Designing an antibody Fv against UniProt Q9V1V9

Target, the protein with UniProt accession Q9V1V9: MSFVVIITGIPGVGKSTITRLALQRTKAKFKLINFGDLMFEEAVKAGLVNHRDEMRKLPLEIQRDLQMKVAKKISEMARQQPILLDTHATIKTPHGYLLGLPYEVIKTLNPNFIVIIEATPSEILGRRLRDLKRDRDVETEEQIQRHQDLNRAAAIAYAMHSNALIKIIENHEDKGLEEAVNELVEILDLAVKEYA

Starting Fv, with each chain numbered sequentially: VH: QVQLVQSGAEVKKPGASVKVSCETSGYTFTSYGISWVRQAPGHGLEWMGWISAYNGNTNYAQKLQGRVTMTTDTSTSTAYMELRSLRSDDTAVYYCAREPFYYYGMDVWGQGTLVTVSS VL: DIQMTQSPSSVSASVGDRVTITCRASQGISSWLAWFQHKPGKAPKLLIYAASSLQSGVPSRFSGSGSGTDFTLTISSLQPEDFATYYCQQADSFPYTFGQGTRLEIK

Here is the predicted structure of the unmutated complex.
């Protein structure tokens, strides 16, 4: 059997911190995989790119081929241990947004859960401004909300092609971090029963 | 129908060069890599190198470094392998094979090109 | 370079027999191993990729297994057209390397 949890959220929701803390606390031995990192590794091996920012310039057919290779690799790993898969729900192109995980990729991954980490637009903006990284996109609160809405819509589309349950976890500034971590731990702990 | 059609047999003298072509059809050329594989009489298959039809990046077998050049021409969907400073032990059948970036298999092969190196 | 060692170097078998060929890599290659069939006068033919995935158009009597360093190709019920030399090939990292081959003879 396999247990795959997809985790997504736009920059500034606190996904990395929640993920790290939940992995420390869960009873299950998850392997954390970043889908984009693994795609980049495969693209470098194939001689397609030298730098990560070239990934979005690759022809769509090549991106699809890489996605399928990575999905198959993750599916094989999931037979050995539960997988927590960090991925982007959408990919921006000059002509619109692509869903980051097309039907055949989702079918291959066969996730049990798609977890969406969210926060209010003002909380996200505040966290981004405190980060002070030069390479962060500058978005208004309205743009942030639209981005979260699109991310949620993409997750729903992924769930339509799998048996995955959608779980939205709110990461609020007050005591929300601990609650968000506990909610994720409860999902991850389900893997113990599936591998028992 | 995916096809790889190679140039015809060649007879060369030691010290010469040979350039084998591999004309592809039935698929998007720039979305795949091309590997070159040879088999000398009485020997097994030997991987020579690979080229990405997407960007022209290459990787060559160590023993052939400095003697082999692989190129592509996207306007004709054709891959080329040139082997220089030929020796008698380069006598072999030379194959091109398409390699999808996913699945890691050389899934479609050319018919082979016999290169004979003799004085 | 990753060395690929096949065993046996040759095997004689009858139609209907089950045949097993093994391949060992000198270091871990995960599941990135392919199996090829090569008949005299023809191009090699991909049978199995990613250790266990059957290539389209290949009969189901062919199967592959293994991961890491030890891999197996199995022909469950040998047919007359299966006379050939079989090669494993690692595709984990450049330079790609083939095993030395296993010659299958049908009596």
């Amino acid at each position: 059997m396999s247990f795959v949890v997809i985790i997504t959220g736009i920059p500034g929701v606190g996904k990395s911190t929640i993920t790290r803390l939940a992995l420390q606390r869960t009873k299950a031995k998850f392997k954390l995989i970043n889908f984009g990192d693994l795609m980049f590794e495969e693209a470098v091996k194939a001689g397609l790119v030298n730098h990560r920012d070239e990934m979005r310039k690759l022809p769509l057919e090549i991106q699809r081929d890489l996605q399928m290779k990575v999905a198959k690799k993750i599916s094989e790993m999931a037979r050995q241990q539960p997988i927590l898969l960090d991925t982007h729900a959408t990919i921006k192109t000059p002509h619109g947004y692509l869903l980051g995980l097309p039907y055949e990729v989702i079918k291959t991954l066969n996730p049990n859960f798609i977890v969406i980490i969210e926060a209010t637009p003002s909380e996200i903006l505040g966290r981004r401004l405190r980060d002070l990284k030069r390479d962060r996109d500058v978005e208004t609160e309205e743009q942030i909300q639209r981005h979260q809405d699109l991310n949620r819509a993409a997750a729903i589309a992924y769930a339509m092609h799998s048996n995955a349950l959608i779980k939205i976890i709110e990461n609020h500034e007050d005591k929300g971090l601990e609650e968000a971590v506990n909610e994720l731990v409860e999902i991850l702990d389900l893997a113990v029963k599936e591998y028992a | 129908q995916v096809q790889l059609v190679q140039s015809g047999a060649e007879v060369k003298k030691p010290g010469a060069s040979v350039k084998v072509s591999c004309e592809t059809s039935g698929y998007t050329f720039t979305s795949y890599g091309i590997s070159w594989v040879r088999q000398a009489p009485g020997h097994g298959l030997e991987w020579m190198g690979w080229i990405s039809a997407y960007n022209g990046n290459t990787n060559y077998a160590q023993k052939l470094q400095g003697r082999v050049t692989m190129t592509t021409d996207t306007s004709t969907s054709t891959a080329y392998m040139e082997l220089r400073s030929l020796r008698s032990d380069d006598t072999a059948v030379y194959y091109c094979a398409r390699e999808p970036f996913y699945y890691y298999g050389m899934d479609v092969w050319g018919q082979g090109t016999l290169v004979t190196v003799s004085s | 370079d990753i060395q690929m060692t096949q065993s046996p170097s040759s095997v004689s078998a009858s139609v209907g027999d089950r045949v097993t060929i093994t391949c060992r890599a000198s270091q871990g290659i995960s599941s990135w191993l392919a199996w090829f069939q090569h008949k005299p006068g023809k191009a090699p033919k991909l049978l199995i990729y990613a250790a266990s995935s059957l290539q389209s158009g290949v009969p189901s009597r062919f199967s592959g297994s293994g991961s890491g360093t030890d891999f197996t190709l199995t022909i469950s019920s040998l047919q007359p057209e299966d006379f050939a030399t079989y090669y494993c090939q690692q595709a984990d990292s450049f330079p790609y390397t083939f095993g030395q081959g296993t010659r299958l003879e049908i009596k």

All structures and binding outcomes here are computational predictions, and none comes from an assay.

1. Problem: Relative to the starting sequence, would heavy-chain Glu99→Asp and Pro100→Arg with light-chain Ala91→His be expected to raise or lower binding? Solution: Neither; predicted binding stays equally poor. The heavy-chain changes lie in CDR-H3 and the light-chain change in CDR-L3. Neither Fv can be placed reliably on the target, so there are no contacts to compare. The starting design remains the parent sequence, on which the next mutant is built.

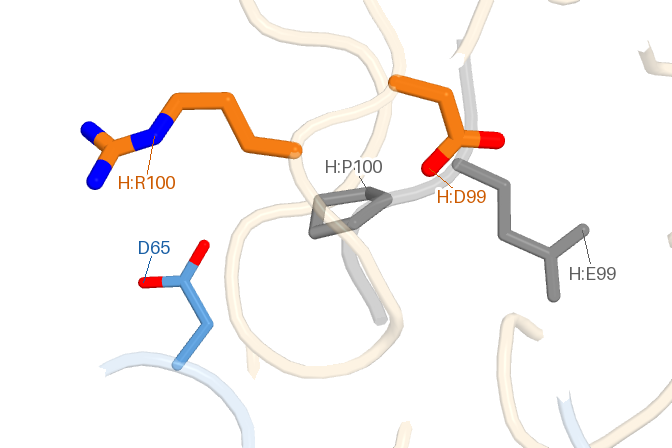
Heavy-chain Glu99→Asp and Pro100→Arg with target Asp65, showing old side chains in gray, new ones in orange and target residues in blue. Throughout, dashed lines are the polar contacts of just the one model drawn; some don't hold up in repeat predictions, and the text doesn't count them.

2. Problem: Do heavy-chain Glu99→Asp and Pro100→Arg give a gain in affinity when paired with light-chain Phe94→Trp? Solution: No, predicted affinity is just as poor. With a larger aromatic ring in CDR-L3, the Fv still lacks a well-defined binding position, and the parent sequence stays.

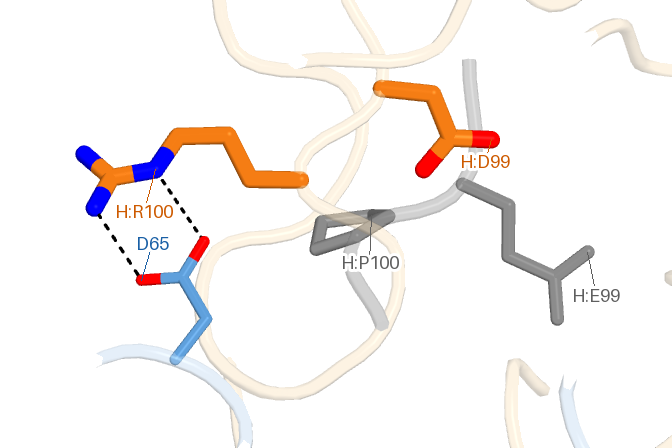
Heavy-chain Glu99→Asp and Pro100→Arg in the second mutant, with target Asp65.

3. Problem: What is the binding outcome of heavy-chain Glu99→Asp and Pro100→Lys? Solution: No meaningful shift is predicted. Lysine offers CDR-H3 a positive charge, as arginine does, but again no dependable complex emerges. Both changes are dropped.

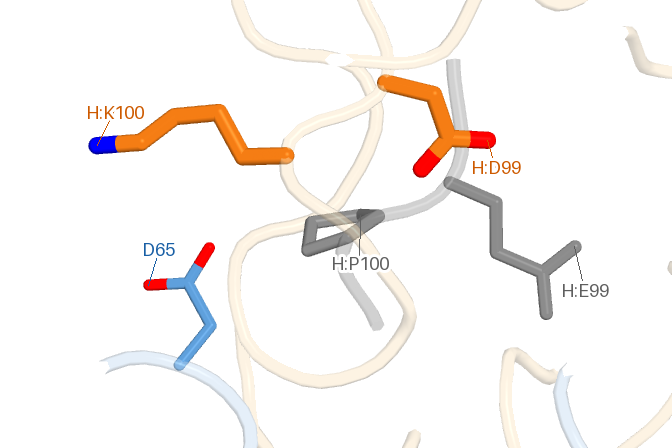
Heavy-chain Glu99→Asp and Pro100→Lys, shown with target Asp65.

4. Problem: Does the mutant with heavy-chain Glu99→Gly and Pro100→Arg outperform the parent sequence? Solution: Yes, it is predicted to bind better. A defined interface appears, in which heavy-chain Arg100 lies against Asp65 on a target helix and forms a salt bridge with it. Heavy-chain Gly99 makes no lasting contact, though its flexibility or lack of charge may help the loop present the arginine. Both changes are carried forward.

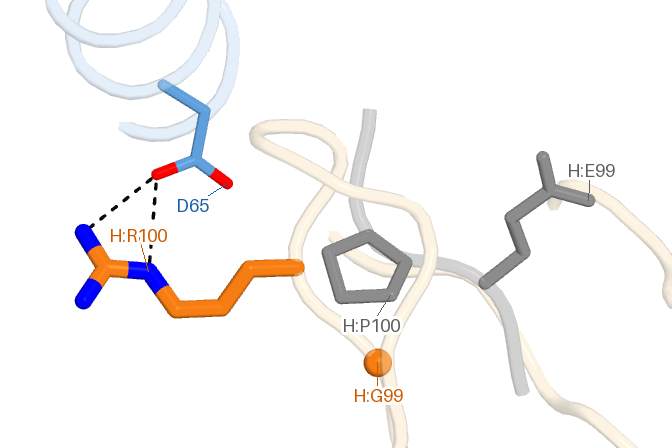
Heavy-chain Glu99→Gly and Pro100→Arg, shown with target Asp65.

5. Problem: True or false: heavy-chain Gly99→Asp with light-chain Ser53→Asp changes binding very little. Solution: False; predicted binding improves. In CDR-L2, light-chain Asp53 forms a salt bridge with target Lys72, where serine had no stable partner. Heavy-chain position 99 still makes no steady contact. Heavy-chain Tyr102 now meets target Ala46, and heavy-chain Tyr103 meets target Met68 and Lys69, while some heavy-chain contacts with target Leu48 and Asp65 disappear. The new charge pair plausibly helps, although it is not tested alone. Both changes are kept.

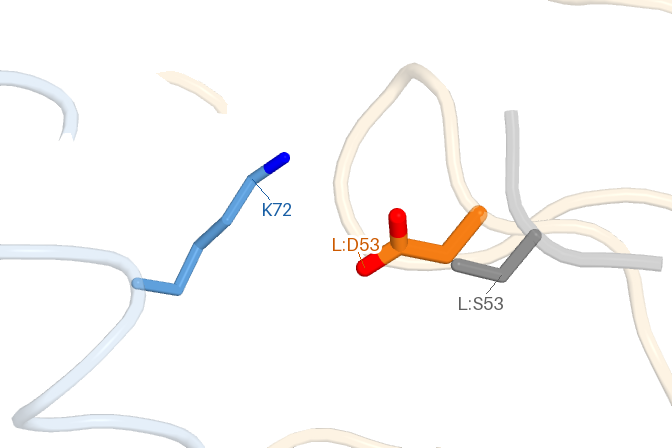
Light-chain Ser53→Asp, shown with target Lys72.

6. Problem: Would heavy-chain Thr30→Ile with light-chain Asp53→Ser be expected to raise or lower binding? Solution: Lower it, most likely, and by a large margin. The Fv no longer has a reliable placement. Heavy-chain Thr30, in CDR-H1, has no steady contact to lose, whereas light-chain Asp53 pairs with target Lys72. This parent sequence may depend on that bridge, but harm from the isoleucine cannot be excluded. Neither change is kept.

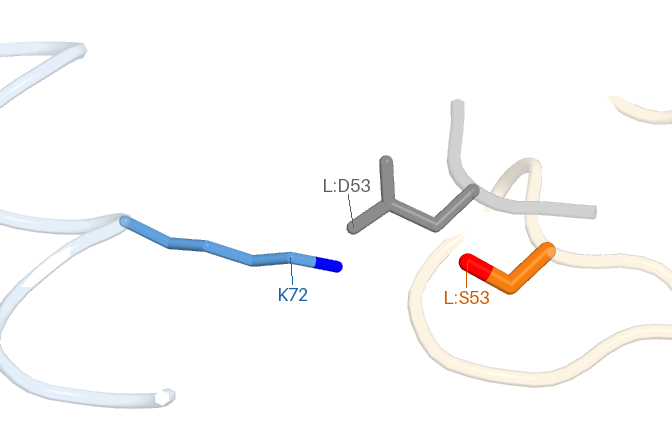
Light-chain Asp53→Ser, shown with target Lys72.

7. Problem: Are heavy-chain Gly33→Tyr and Phe101→Gly a gain-of-affinity pair? Solution: No, predicted affinity is about the same. In CDR-H1, heavy-chain Tyr33 rests on target Asp65 and hydrogen-bonds to both it and target Lys69, contacts that glycine lacks. Meanwhile CDR-H3 loses the ring that covered target Ala46, and the Fv binds in a different orientation. The gains and losses may cancel. The parent sequence stays.

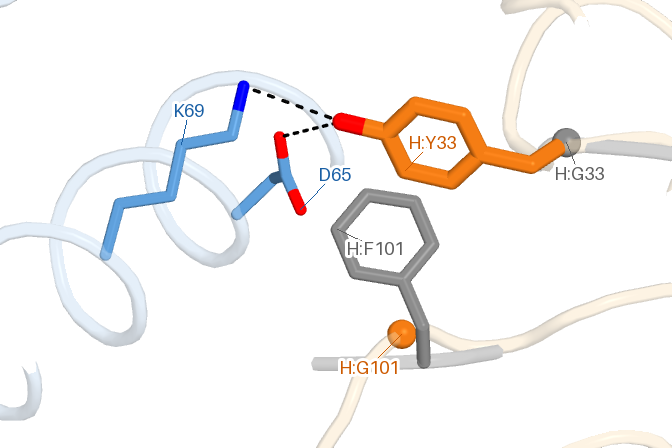
Heavy-chain Gly33→Tyr and Phe101→Gly with target Asp65 and Lys69, the old binder superimposed on the new pose.

8. Problem: What is the binding outcome of heavy-chain Gly33→Leu with light-chain Ser31→Tyr, Asp53→Ser and Tyr96→Trp? Solution: A predicted improvement. Heavy-chain Leu33 just reaches the hydrophobic target residues Leu48 and Ile62. Light-chain position 31, in CDR-L1, trades a hydrogen bond to target Glu76 for packing against target Lys72, which loses its bridge to light-chain position 53. Light-chain position 96, in CDR-L3, has no stable contact before or after. The Fv shifts, so that heavy-chain Trp50 lies against target Leu48 and heavy-chain Asn55 and Asn57 hydrogen-bond to that leucine's backbone. This hold on the target loop may outweigh the losses, which include the bridge from heavy-chain Arg100 to target Asp65. No single change can be credited, and all four are carried forward.

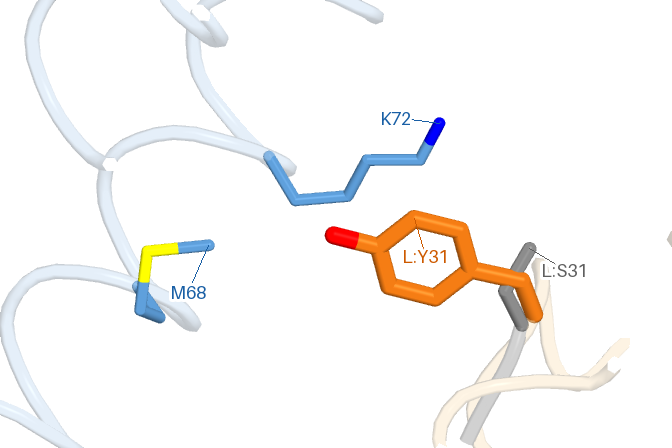
Light-chain Ser31→Tyr with target Met68 and Lys72, the old binder superimposed on the new pose.

9. Problem: Does the mutant with heavy-chain Leu33→Tyr and light-chain Tyr31→Ser and Trp96→Tyr outperform the parent sequence? Solution: No, it is predicted to bind far worse. No convincing complex remains. The mutant gives up the leucine that grazes target Leu48 and Ile62 and the ring that lies against target Lys72. Heavy-chain Tyr33 is tolerated in mutant 7, which has glycine at heavy-chain position 101, so it may be crowded when phenylalanine is there. Light-chain Trp96 could also matter indirectly. The causes cannot be separated, and the parent sequence stays.

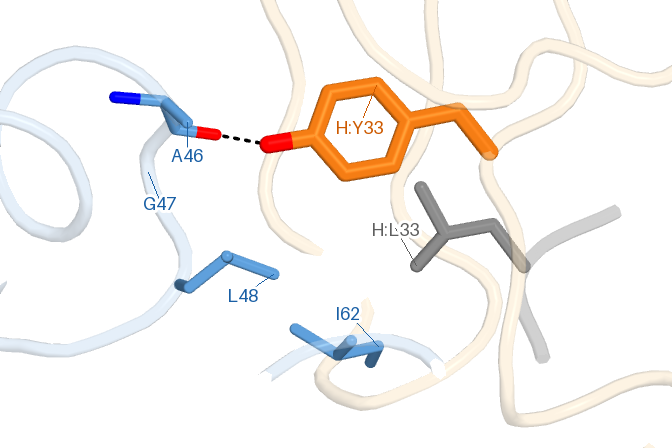
Heavy-chain Leu33→Tyr, shown with target Ala46, Gly47, Leu48 and Ile62.

10. Problem: True or false: heavy-chain Ser52→Thr changes binding very little. Solution: True, according to the prediction. Threonine adds a methyl group in CDR-H2 and brushes target Leu48, where serine has no lasting contact. One hydrogen bond to that leucine's backbone passes from heavy-chain Asn55 to Tyr54, which suggests an even exchange. The change is not kept.

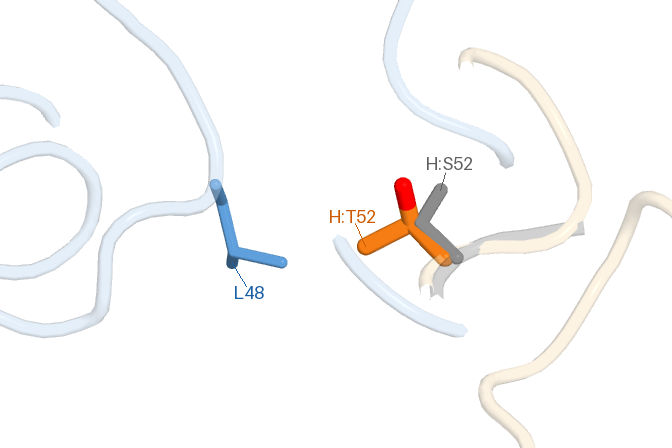
Heavy-chain Ser52→Thr, shown with target Leu48.

11. Problem: Would heavy-chain Tyr54→Phe and Asn57→Arg with light-chain Tyr31→Ser be expected to raise or lower binding? Solution: Raise it, most likely. In CDR-H2, heavy-chain Phe54 keeps tyrosine's contacts with target Leu58 and Pro59 and adds Leu48 and Ile62, a nonpolar patch that should suit a ring without a hydroxyl. Heavy-chain Arg57 retains the hydrogen bond to the target Leu48 backbone, stretches along Leu48, Val49 and Asn50, and forms a salt bridge with target Glu54. The heavy-chain Tyr104 backbone also gains a hydrogen bond to target Asp65, while light-chain position 31 lets go of target Lys72. All three changes are kept, though their separate shares are unknown.

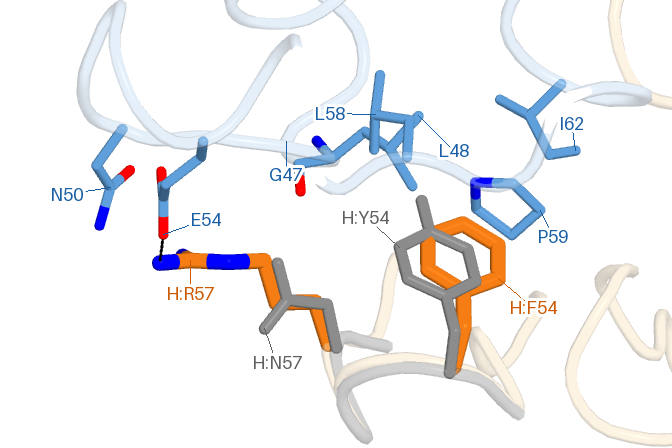
Heavy-chain Tyr54→Phe and Asn57→Arg with target residues including Leu48, Asn50, Glu54, Leu58, Pro59 and Ile62.

12. Problem: Is heavy-chain Ser31→Thr a gain-of-affinity change? Solution: No, computed affinity is essentially unchanged. The CDR-H1 serine skims target Pro59, Glu61 and Ile62, whereas threonine settles against Glu61. The hydrogen bond from the heavy-chain Tyr104 backbone to target Asp65 is lost, perhaps offsetting the closer fit. Serine stays.

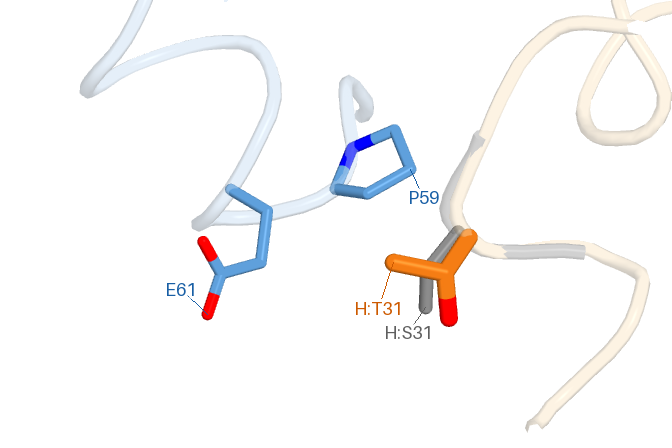
Heavy-chain Ser31→Thr, shown with target Pro59 and Glu61.

13. Problem: What is the binding outcome of heavy-chain Phe101→Leu? Solution: No meaningful shift is expected. The CDR-H3 phenylalanine spans target Ala46, Leu48, Ile62, Asp65 and Leu66, while the smaller leucine reaches only Leu48 and Leu66. Other contacts rearrange, with heavy-chain Tyr102 gaining some at target Glu42 and Ala46 and heavy-chain Trp50 leaving Ala46. A nonaromatic hydrophobic side chain seems adequate here, but the parent sequence keeps phenylalanine.

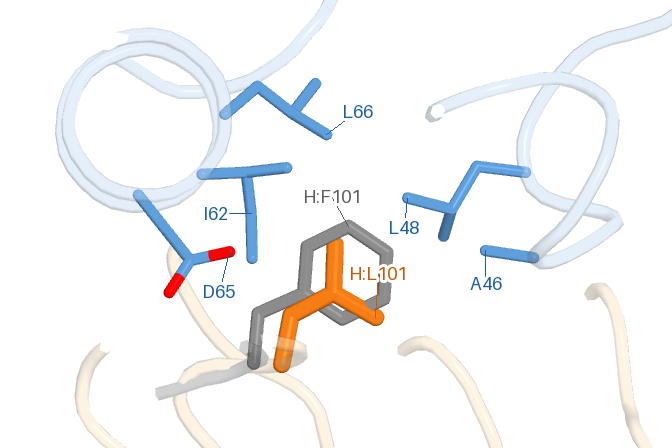
Heavy-chain Phe101→Leu, shown with target Ala46, Leu48, Ile62, Asp65 and Leu66.

14. Problem: Does the light-chain Ala50→Asp mutant outperform the parent sequence? Solution: No, predicted binding is on par. The CDR-L2 alanine has no steady contact, while aspartate forms a salt bridge with target Lys72, which also gains a hydrogen bond from light-chain Ser31. However, heavy-chain Trp50 leaves target Ala46 and heavy-chain Tyr102 leaves target Leu66. Those losses, or the cost of stripping water from the charges, may cancel the gain. Alanine stays.

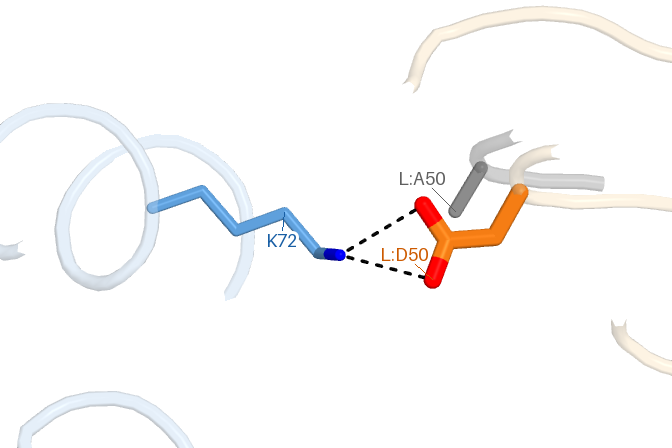
Light-chain Ala50→Asp, shown with target Lys72.

15. Problem: True or false: light-chain Trp32→Glu leaves binding essentially unchanged. Solution: False, though narrowly; predicted binding improves slightly. The CDR-L1 tryptophan lies against target Lys69 and Lys72, whereas glutamate forms a salt bridge with Lys69. Light-chain Asp92 loses its own bridge to that lysine, and heavy-chain Tyr102 gains packing against target Glu42 and Ala46. An acid suits this basic patch, but it largely replaces an existing charge pair, which may explain the small benefit. The change is kept.

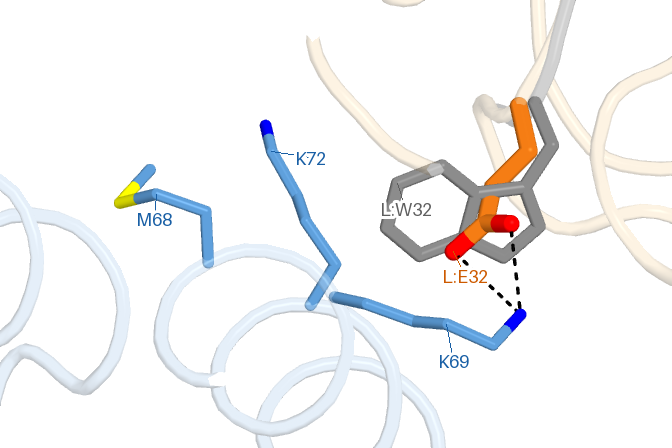
Light-chain Trp32→Glu, shown with target Met68, Lys69 and Lys72.

16. Problem: Would light-chain Ser30→His be expected to raise or lower binding? Solution: Neither; it would likely leave binding about the same. This CDR-L1 histidine preserves serine's hydrogen bond to target Glu76 and adds packing against target Lys73 and Glu76, while light-chain Ser31 meets target Lys72. The contacts do not explain why no gain follows. The parent sequence stays.

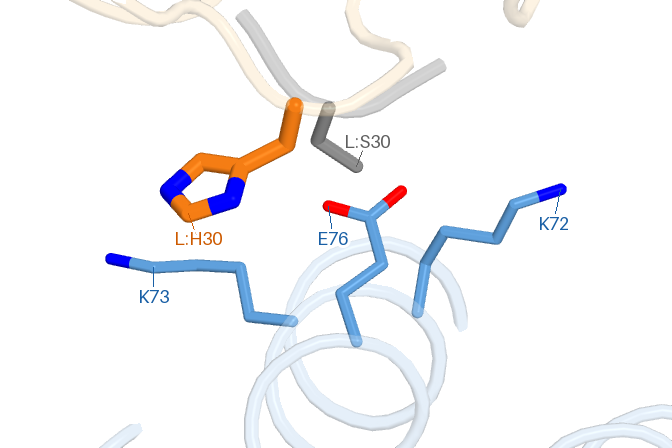
Light-chain Ser30→His, shown with target Lys72, Lys73 and Glu76.

17. Problem: Is heavy-chain Tyr102→Glu a gain-of-affinity change? Solution: No, it sharply reduces predicted affinity. This CDR-H3 tyrosine nestles against target Glu42, Ala46, Leu66 and Lys69, hydrogen-bonds to the Glu42 backbone, and binds target Asp65 through its own backbone. With glutamate, the Fv cannot be placed reliably. The acid probably fails to fill the ring's space and may be repelled by target Glu42 and Asp65. Tyrosine stays.

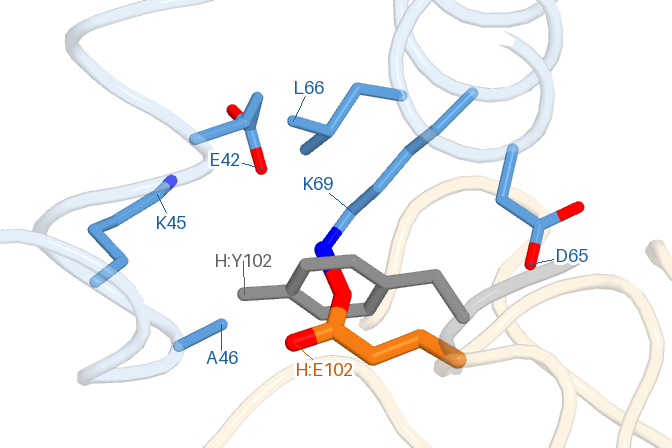
Heavy-chain Tyr102→Glu, shown with target Glu42, Lys45, Ala46, Asp65, Leu66 and Lys69.

The best design overall is mutant 15, which has a confidently modelled interface and is predicted to bind far better than the start. It carries heavy-chain Gly33→Leu, Tyr54→Phe, Asn57→Arg, Glu99→Asp and Pro100→Arg, with light-chain Trp32→Glu and Tyr96→Trp.

Final Fv: VH: QVQLVQSGAEVKKPGASVKVSCETSGYTFTSYLISWVRQAPGHGLEWMGWISAFNGRTNYAQKLQGRVTMTTDTSTSTAYMELRSLRSDDTAVYYCARDRFYYYGMDVWGQGTLVTVSS VL: DIQMTQSPSSVSASVGDRVTITCRASQGISSELAWFQHKPGKAPKLLIYAASSLQSGVPSRFSGSGSGTDFTLTISSLQPEDFATYYCQQADSFPWTFGQGTRLEIK

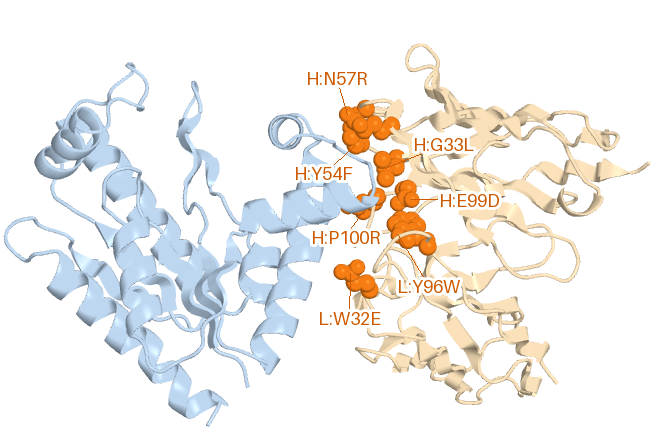
The whole final complex, with the target pale blue, the binder pale orange and side chains that differ from the start as orange spheres.

The predictions favor a CDR-H3 that lays large side chains across the target helices. Heavy-chain position 101 takes phenylalanine or leucine, position 102 strongly prefers tyrosine to glutamate, and Tyr103 and Tyr104 cover target Met68. The backbones of all three tyrosines hydrogen-bond to target Asp65, while heavy-chain Arg100 pairs with target Glu61 in the final model.

Around target Leu48, the favored CDR-H2 combines hydrophobic rings at heavy-chain positions 50 and 54 with hydrogen-bond donors at 55 and 57, where arginine also reaches target Glu54. Heavy-chain Leu33 and light-chain Trp96 accompany this arrangement and may support it indirectly. On the light chain, an acid at position 32 facing target Lys69 is slightly favored, and either serine or histidine at position 30 can hydrogen-bond to target Glu76.

The predictions argue against an acid at heavy-chain position 102 and, less certainly, against bulky rings at both heavy-chain positions 33 and 101. They also caution against chasing contacts for their own sake, since once the core is in place, extra ones to target Lys72 and Lys73 bring no clear gain in predicted binding.